The target is an ArsR family transcriptional regulator from Pseudomonadota, and the binder was a nanobody, numbered here sequentially along its chain rather than by an antibody scheme.

Target sequence: MSTATTSPSDPISPSETESAPKDLAEQMKQASMQASQLLKSLSHPDRLLLLCQLTQGEYCVSELESLVGVGQPSLSQQLGILRKDELVSTRREGKQIYYSIASDDALAVLDLLYQRFCAKTDG

Starting nanobody: DVQLQASGGGSVQAGGSLRLSCVASQNISSFQSMGWYRQVPGSQRERVALIVGSIILYAGSVEGRFTISRDNAKNSIYLQMNNLKPEDSAVYYCRAYLGRYYWGQGTQVTVSS

Here is the predicted structure of the unmutated complex.
Amino acid sequence: MSTATTSPSDPISPSETESAPKDLAEQMKQASMQASQLLKSLSHPDRLLLLCQLTQGEYCVSELESLVGVGQPSLSQQLGILRKDELVSTRREGKQIYYSIASDDALAVLDLLYQRFCAKTDG
Amino acid sequence: DVQLQASGGGSVQAGGSLRLSCVASQNISSFQSMGWYRQVPGSQRERVALIVGSIILYAGSVEGRFTISRDNAKNSIYLQMNNLKPEDSAVYYCRAYLGRYYWGQGTQVTVSS
Repeated sequence: MSTATTSPSDPISPSETESAPKDLAEQMKQASMQASQLLKSLSHPDRLLLLCQLTQGEYCVSELESLVGVGQPSLSQQLGILRKDELVSTRREGKQIYYSIASDDALAVLDLLYQRFCAKTDG
Repeated sequence: DVQLQASGGGSVQAGGSLRLSCVASQNISSFQSMGWYRQVPGSQRERVALIVGSIILYAGSVEGRFTISRDNAKNSIYLQMNNLKPEDSAVYYCRAYLGRYYWGQGTQVTVSS
């Protein structure tokens, strides 16, 4: 393995790393905070609708307004929050700015919600 | 430790096709996501295609021309690239996500006009 992005590393050996049990508790606390922040970002009705639309592809602002029905200025406000929370990213193509989902964790949660609430309806 | 090996790059004329493969060292069903990214010199890596559960995302510039797929039995994902254009020339990287990101080595795709 020549290139790997490092994240919080697993203990190498239980016997050699058992001297730091607080690291496991701190990791769980940090994970709880990250999950809570993600859920808070997803909980707003308009933001959830925008993210659900973005699971279908990239869209510019006018397309999102038409497809989702969230009017200005709320649309720009909610997209700004999503971008600040790093749930979406943008790219410029000509005069248009396109939005797409940037968070793999958000996509995983949206997939679960879609399967539980939306996939049962022919849609 | 997760290892990803990408292959299938090469040179092709515009309008041609290539199929990229990425083999993982563990069961790919355990990853939250897998996908393909590409990078030209001087630019950041850009997402080309991504699978998260049943969600499949494509960059707008490749939609309709590229298809991502997976084969759990072979621990692999693929990128079928059709109707290739010179602007598709880049180093293509396979990426997996499970709590953190894992990157494969790049495979070069060169499309000549």

The site centred on a helical stretch of the target where the acidic Asp104, Asp105 and Asp111 flank the nonpolar Leu107 and Ala108, with Thr55 and the strand residues Ser89, Ser100 and Ile101 nearby. The nanobody covered the nonpolar patch with CDR2, while CDR1 and CDR3 converged on target Asp104. Nothing was measured at the bench; every structure and outcome was computed.

The first mutant was Ile55Tyr/Tyr97Gly. Ile55, in CDR2, had rested on target Thr55, Leu107 and Asp111, while Tyr97, in CDR3, lay against target Asp104 and Asp105 and hydrogen-bonded to the latter. With these edits, the complex was predicted to form about as readily, so the starting design remained the incumbent. The pose shifted, Tyr55 additionally reached target Leu110, and Gly97 made no lasting contact. Gains and losses may have cancelled.

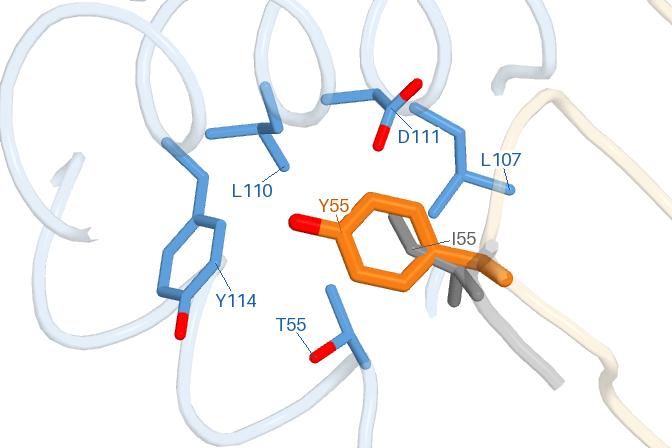
Ile55Tyr, with the old side chain gray, the new one orange, and target Thr55, Leu107, Leu110, Asp111 and Tyr114 blue. The close-ups each come from a single predicted structure, whose polar contacts are dashed; only those that persist from model to model count as bonds in the text.

Next came Leu50Val/Leu57Phe/Tyr97Leu. In CDR2, Leu50 had grazed target Asp104 and Leu107, and Leu57 had sat on target Thr55 and Leu107; Tyr97 bonded to target Asp105. For this mutant, predicted binding deteriorated sharply. No reliable pose emerged, so contacts could not apportion the blame.

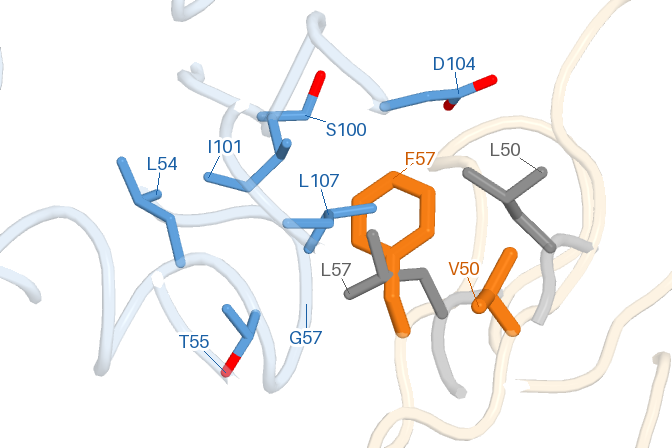
Leu57Phe and Leu50Val near target Thr55, Asp104 and Leu107.

Met34Val/Tyr97Lys changed a CDR1 methionine with no stable target contact, along with the tyrosine facing target Asp104 and Asp105. Its predicted affinity rose above the incumbent's, and both edits were carried forward. Lys97 formed a salt bridge with target Asp105, and binder Ser33, Leu50 and Val52 settled against target Asp104. Charge complementarity was the likely reason, although Val34 could have helped indirectly.

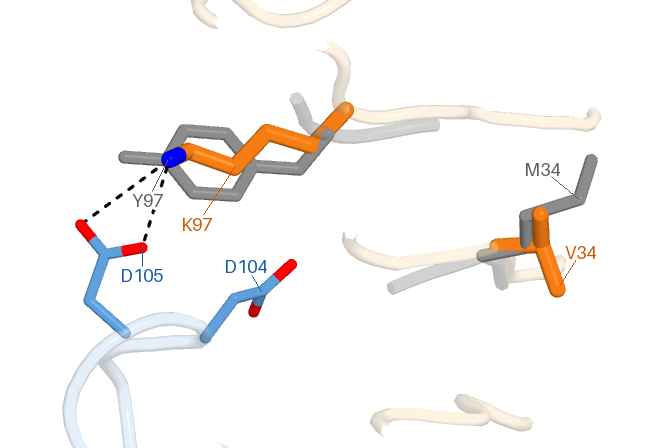
Tyr97Lys and Met34Val with target Asp104 and Asp105.

Ser33Gly/Leu50Met/Tyr101Ser altered three residues touching target Asp104, one from each CDR, with Ser33 also supplying a hydrogen bond. When these edits entered the incumbent, modelled binding declined steeply. The nanobody could not be placed with confidence. Removing both the Ser33 hydroxyl and the Tyr101 ring plausibly left that aspartate poorly enclosed.

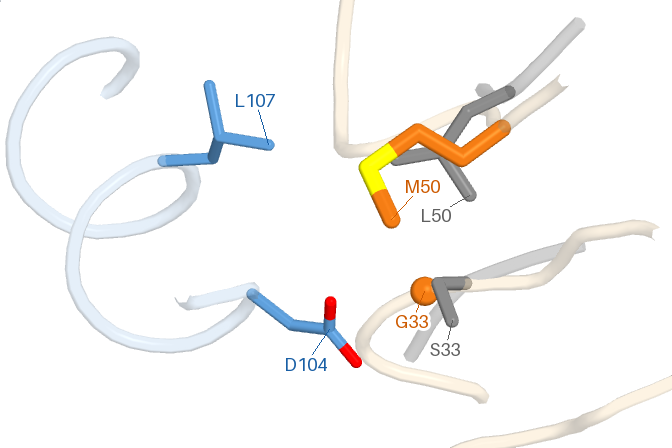
Leu50Met and Ser33Gly beside target Asp104 and Leu107.

In Gly53Tyr/Ile55Arg, the CDR2 glycine had only brushed target Asp111, while the isoleucine covered target Thr55, Leu107 and Asp111. Upon these edits, the complex was expected to form far less readily. Tyr53 hydrogen-bonded to target Asp105 and Arg55 paired with target Asp111, but in a shifted pose. Binder Val52 left target Leu107, framework Arg47 lost its bond to the target Ile101 backbone, and the binder's Ser54 backbone let go of target Asp111. The new polar contacts apparently did not repay that disruption.

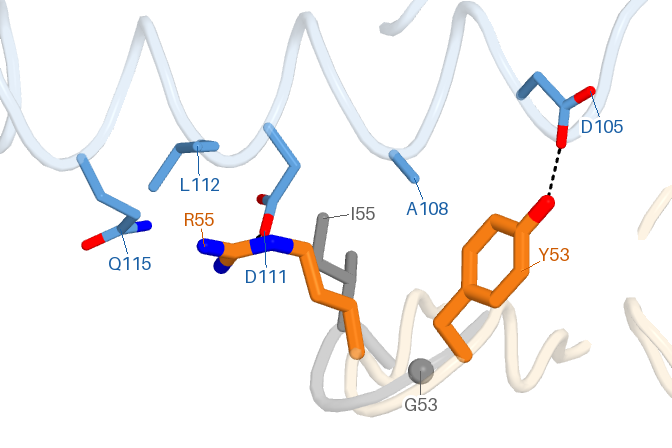
Ile55Arg and Gly53Tyr near target Asp105, Ala108, Asp111 and Leu112, with the old binder superimposed on the new pose.

Leu50Ile/Leu57Phe/Arg95Met replaced the leucine on target Asp104, the leucine on target Thr55 and Leu107, and a CDR3 arginine salt-bridged to target Asp104. For this mutant, computed binding was much poorer, and no dependable pose was found. Methionine cannot replace arginine's charge, which offered one explanation, though either leucine edit might also have hurt.

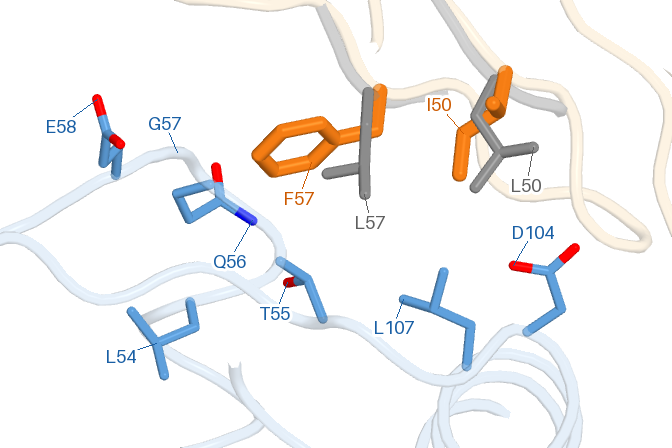
Leu57Phe and Leu50Ile, superimposed on the earlier design's pose, near target Thr55, Asp104 and Leu107.

Phe31Leu/Leu50Arg/Ser54Thr followed. Phe31, in CDR1, had no persistent target contact, Leu50 leaned on target Asp104, and Ser54 bonded to target Asp111 through backbone and side chain. Predicted affinity climbed above the incumbent's, and this mutant took its place. Arg50 formed a salt bridge with target Asp104 and took over the bond to the target Ile101 backbone from binder Arg47, which now bonded to target Ser89 and Ser100. Thr54 kept serine's bonds and added packing against target Asp111. The richer polar network probably drove the gain, although no edit was tested alone.

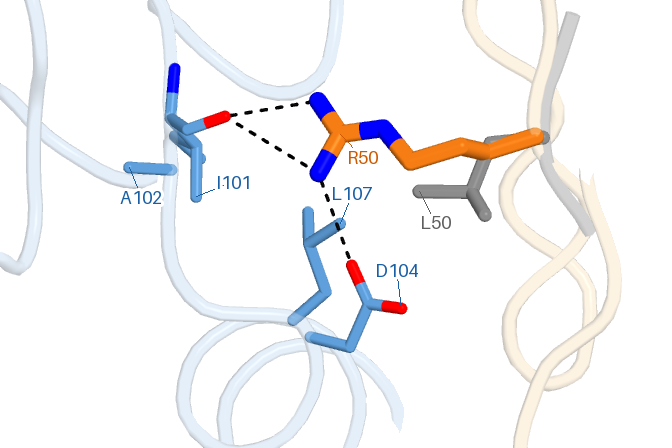
Leu50Arg with target Ile101, Ala102, Asp104 and Leu107.

Thr54Ile/Leu57Glu/Tyr101Arg changed the threonine bonded to target Asp111, the leucine over target Thr55 and Leu107, and the tyrosine against target Asp104. When these were introduced, predicted binding fell heavily, leaving the pose uncertain. Losing a hydroxyl and putting a carboxylate on a nonpolar patch of an acidic site were both plausible costs.

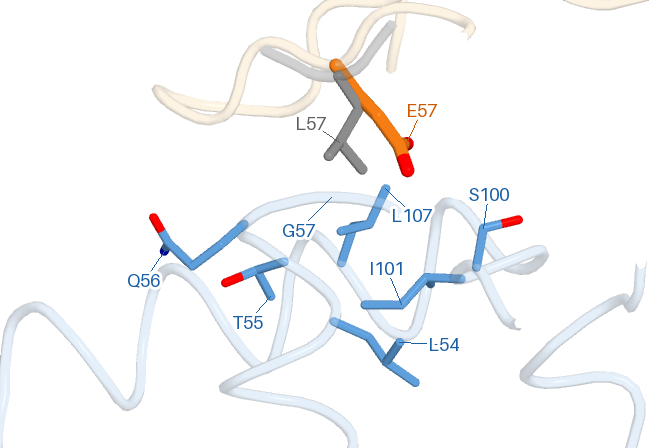
Leu57Glu near target Thr55, Ile101 and Leu107.

Arg50Leu/Thr54Pro/Ile55Phe lay wholly in CDR2, where Arg50 had held target Ile101 and Asp104, Thr54 target Asp111, and Ile55 target Thr55, Leu107 and Asp111. With these edits, the modelled complex formed less readily. Phe55 touched the same residues as isoleucine, but Leu50 and Pro54 offered only packing, and binder Arg47 left the target serines for its former partner. Lost polar bonds likely explained the drop; proline has neither a hydroxyl nor a backbone NH to donate.

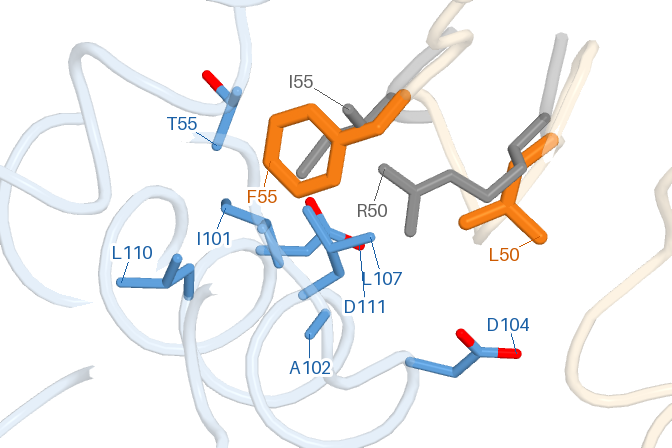
Ile55Phe and Arg50Leu with target Thr55, Ile101, Asp104, Leu107 and Asp111.

Ser33Phe/Tyr101His exchanged the serine bonded to target Asp104 and the tyrosine resting against it. For this mutant, predicted binding deteriorated badly. Phe33 spread over target Asp104, Asp105 and Ala108 without a hydrogen bond, His101 had no stable contact, and binder Arg47 lost the target serines. A nonpolar ring was probably a poor substitute for a small donor beside carboxylates, though the histidine may have shared the cost.

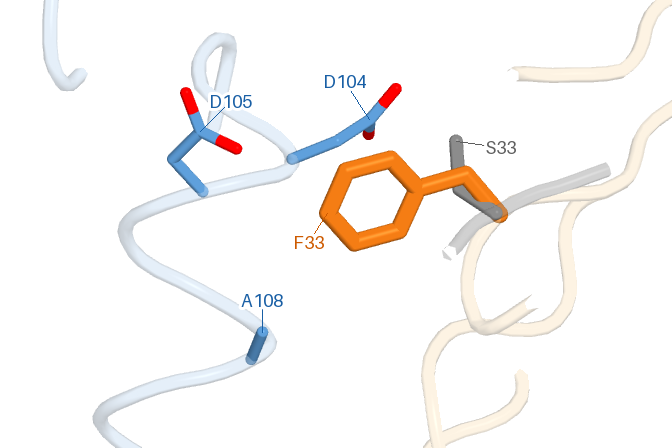
Ser33Phe beside target Asp104, Asp105 and Ala108.

Ile55Tyr/Lys97Tyr replaced the isoleucine on target Thr55, Leu107 and Asp111 and the lysine paired with target Asp105. Its computed affinity sank far below the incumbent's. Tyr55 again reached target Leu110, while Tyr97 traded the salt bridge for a hydrogen bond and packing. Since Tyr55 had earlier appeared in a neutral mutant, the lost charge was the likelier cause, though the backgrounds differed.

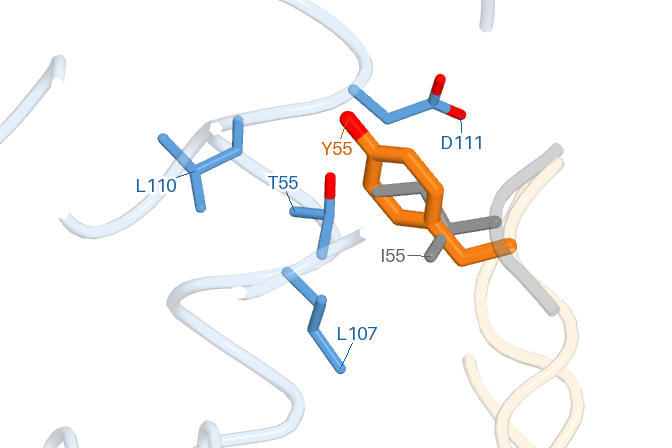
Ile55Tyr with target Thr55, Leu107, Leu110 and Asp111.

Gln32Asn/Arg50Leu changed a CDR1 glutamine lacking any regular target contact and the arginine holding target Ile101 and Asp104. When the pair was introduced, modelled binding declined. Leu50 merely rested on target Asp104, and binder Arg47 again swapped the target serines for the Ile101 backbone. As Asn32 also stayed out of the interface, this was the clearest suggestion that Arg50 itself mattered.

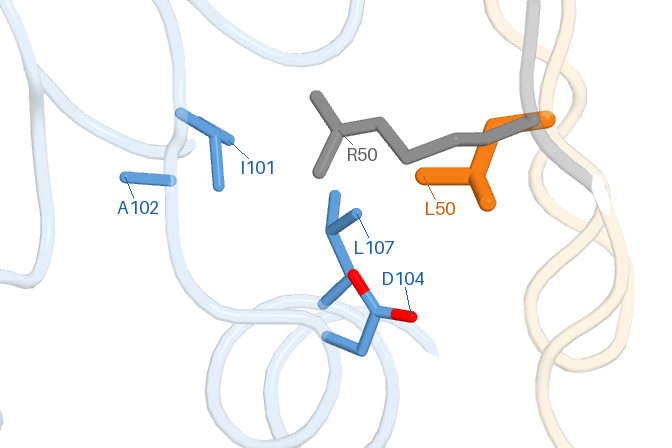
Arg50Leu beside target Ile101, Ala102, Asp104 and Leu107.

Ser33Phe/Arg50Ser/Val52Pro altered two polar partners of target Asp104, plus the valine lying across target Asp104, Leu107 and Ala108. Upon these edits, the complex was predicted to form much less readily. No convincing pose remained, perhaps because the network around the aspartate was dismantled or because proline distorted CDR2.

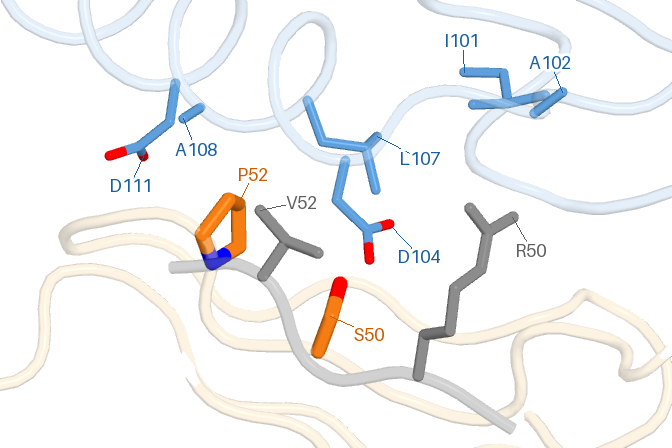
Val52Pro and Arg50Ser near target Ile101, Asp104, Leu107 and Ala108.

In Arg50Glu/Leu57Phe, the arginine had bridged target Ile101 and Asp104, and the leucine had covered target Thr55 and Leu107. For this mutant, expected binding worsened greatly, with no trustworthy pose. Glutamate would presumably repel target Asp104. Phe57 had now featured in three large predicted losses, though always alongside other edits.

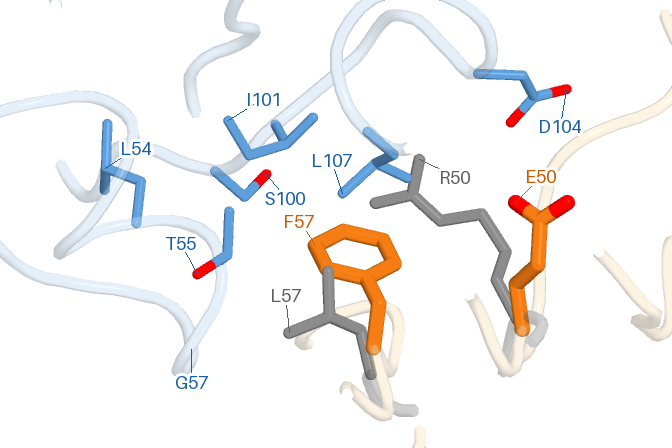
Leu57Phe and Arg50Glu near target Thr55, Ile101, Asp104 and Leu107.

Val52Ile/Tyr101Phe added a methyl group to the valine on target Asp104, Leu107 and Ala108, and removed the hydroxyl from the tyrosine on target Asp104. Predicted affinity dropped far below the incumbent's. Both new residues kept the same partners, so the contacts did not explain the loss.

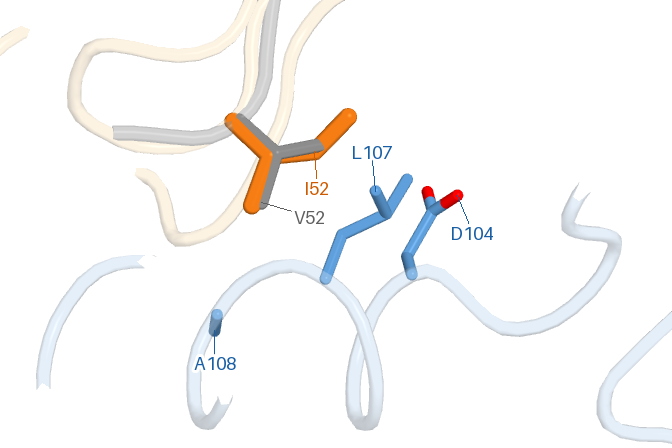
Val52Ile with target Asp104, Leu107 and Ala108.

Arg50Tyr/Val52Arg/Tyr101Phe changed three neighbours of target Asp104, of which Arg50 also held target Ile101 and Val52 also covered target Leu107 and Ala108. When these entered the incumbent, computed binding declined severely, and the placement was unresolved. An arginine at binder position 52 may have been too large and polar for that patch, and unable to stand in for Arg50.

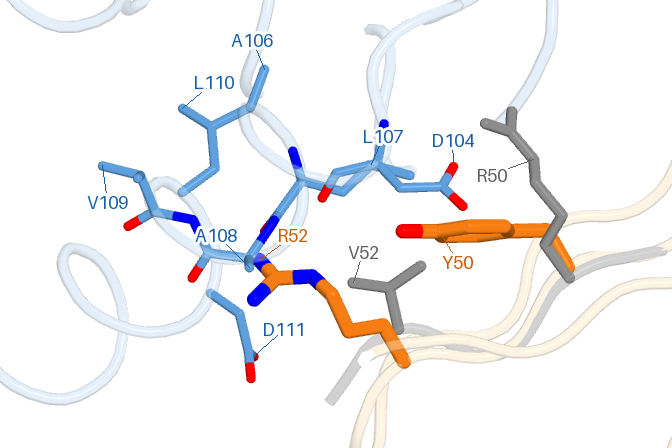
Val52Arg and Arg50Tyr, superimposed on the earlier design's pose, near target Asp104, Leu107, Ala108 and Asp111.

Arg50Leu/Gly53Tyr/Thr54Asn replaced the arginine on target Ile101 and Asp104, the glycine skimming target Asp111, and the threonine bonded to it. With these edits, the modelled complex formed far less readily. In a different pose, Leu50 touched target Asp104, Tyr53 bonded to target Asp105 and lay on Ala108, and Asn54 had no lasting contact. Both mutants carrying Tyr53 had moved, suggesting that the original pose had little room for a ring there.

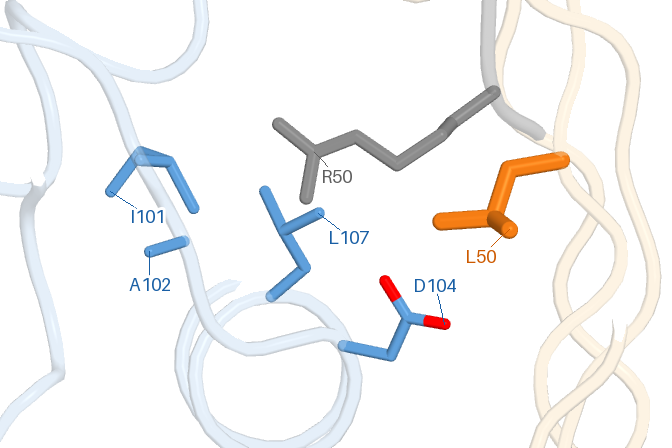
Arg50Leu with target Ile101, Ala102, Asp104 and Leu107.

The best design overall therefore carried Phe31Leu/Met34Val/Leu50Arg/Ser54Thr/Tyr97Lys. It was predicted to bind far better than the start, with moderate confidence in the modelled interface.

Final nanobody: DVQLQASGGGSVQAGGSLRLSCVASQNISSLQSVGWYRQVPGSQRERVARIVGTIILYAGSVEGRFTISRDNAKNSIYLQMNNLKPEDSAVYYCRAKLGRYYWGQGTQVTVSS

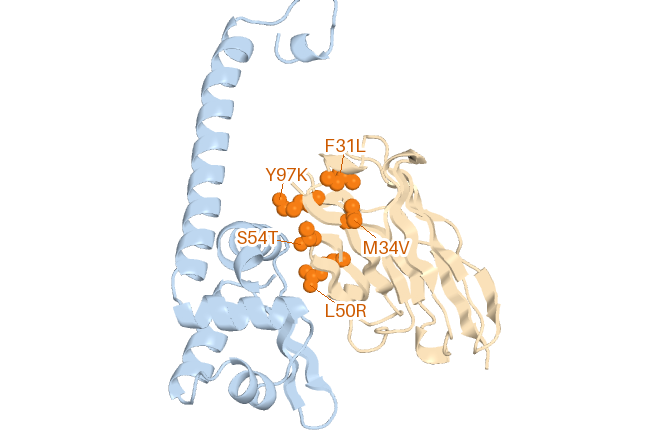
The final complex, with the target pale blue, the binder pale orange, and side chains that differ from the start as orange spheres.

The predictions favored a binder that met this target's aspartates with well-placed positive charges and small hydrogen-bond donors. Target Asp104 was the hub, paired with binder Arg50 and Arg95, bonded to Ser33 and flanked by Tyr101. Target Asp105 was best served by lysine at binder position 97, and target Asp111 by a backbone NH and small hydroxyl side chain at position 54. Binder Arg47 extended the network to target Ser89 and Ser100, while the aliphatic Val52, Ile55 and Leu57 covered the patch around target Leu107.

Because edits always came in groups, the cautions are inferences. The predictions disfavored removing the positive charges at binder positions 50, 95 and 97, placing rings at 33, 53 or 57, losing the hydroxyl at 54, and replacing Val52 and Tyr101, even conservatively. Rings at 55 brought no evident gain. Nor was positive charge welcome everywhere: arginine at 52, 55 or 101 appeared only in mutants predicted to bind much more weakly. The favored charges reached an aspartate while leaving CDR2 seated on the nonpolar patch.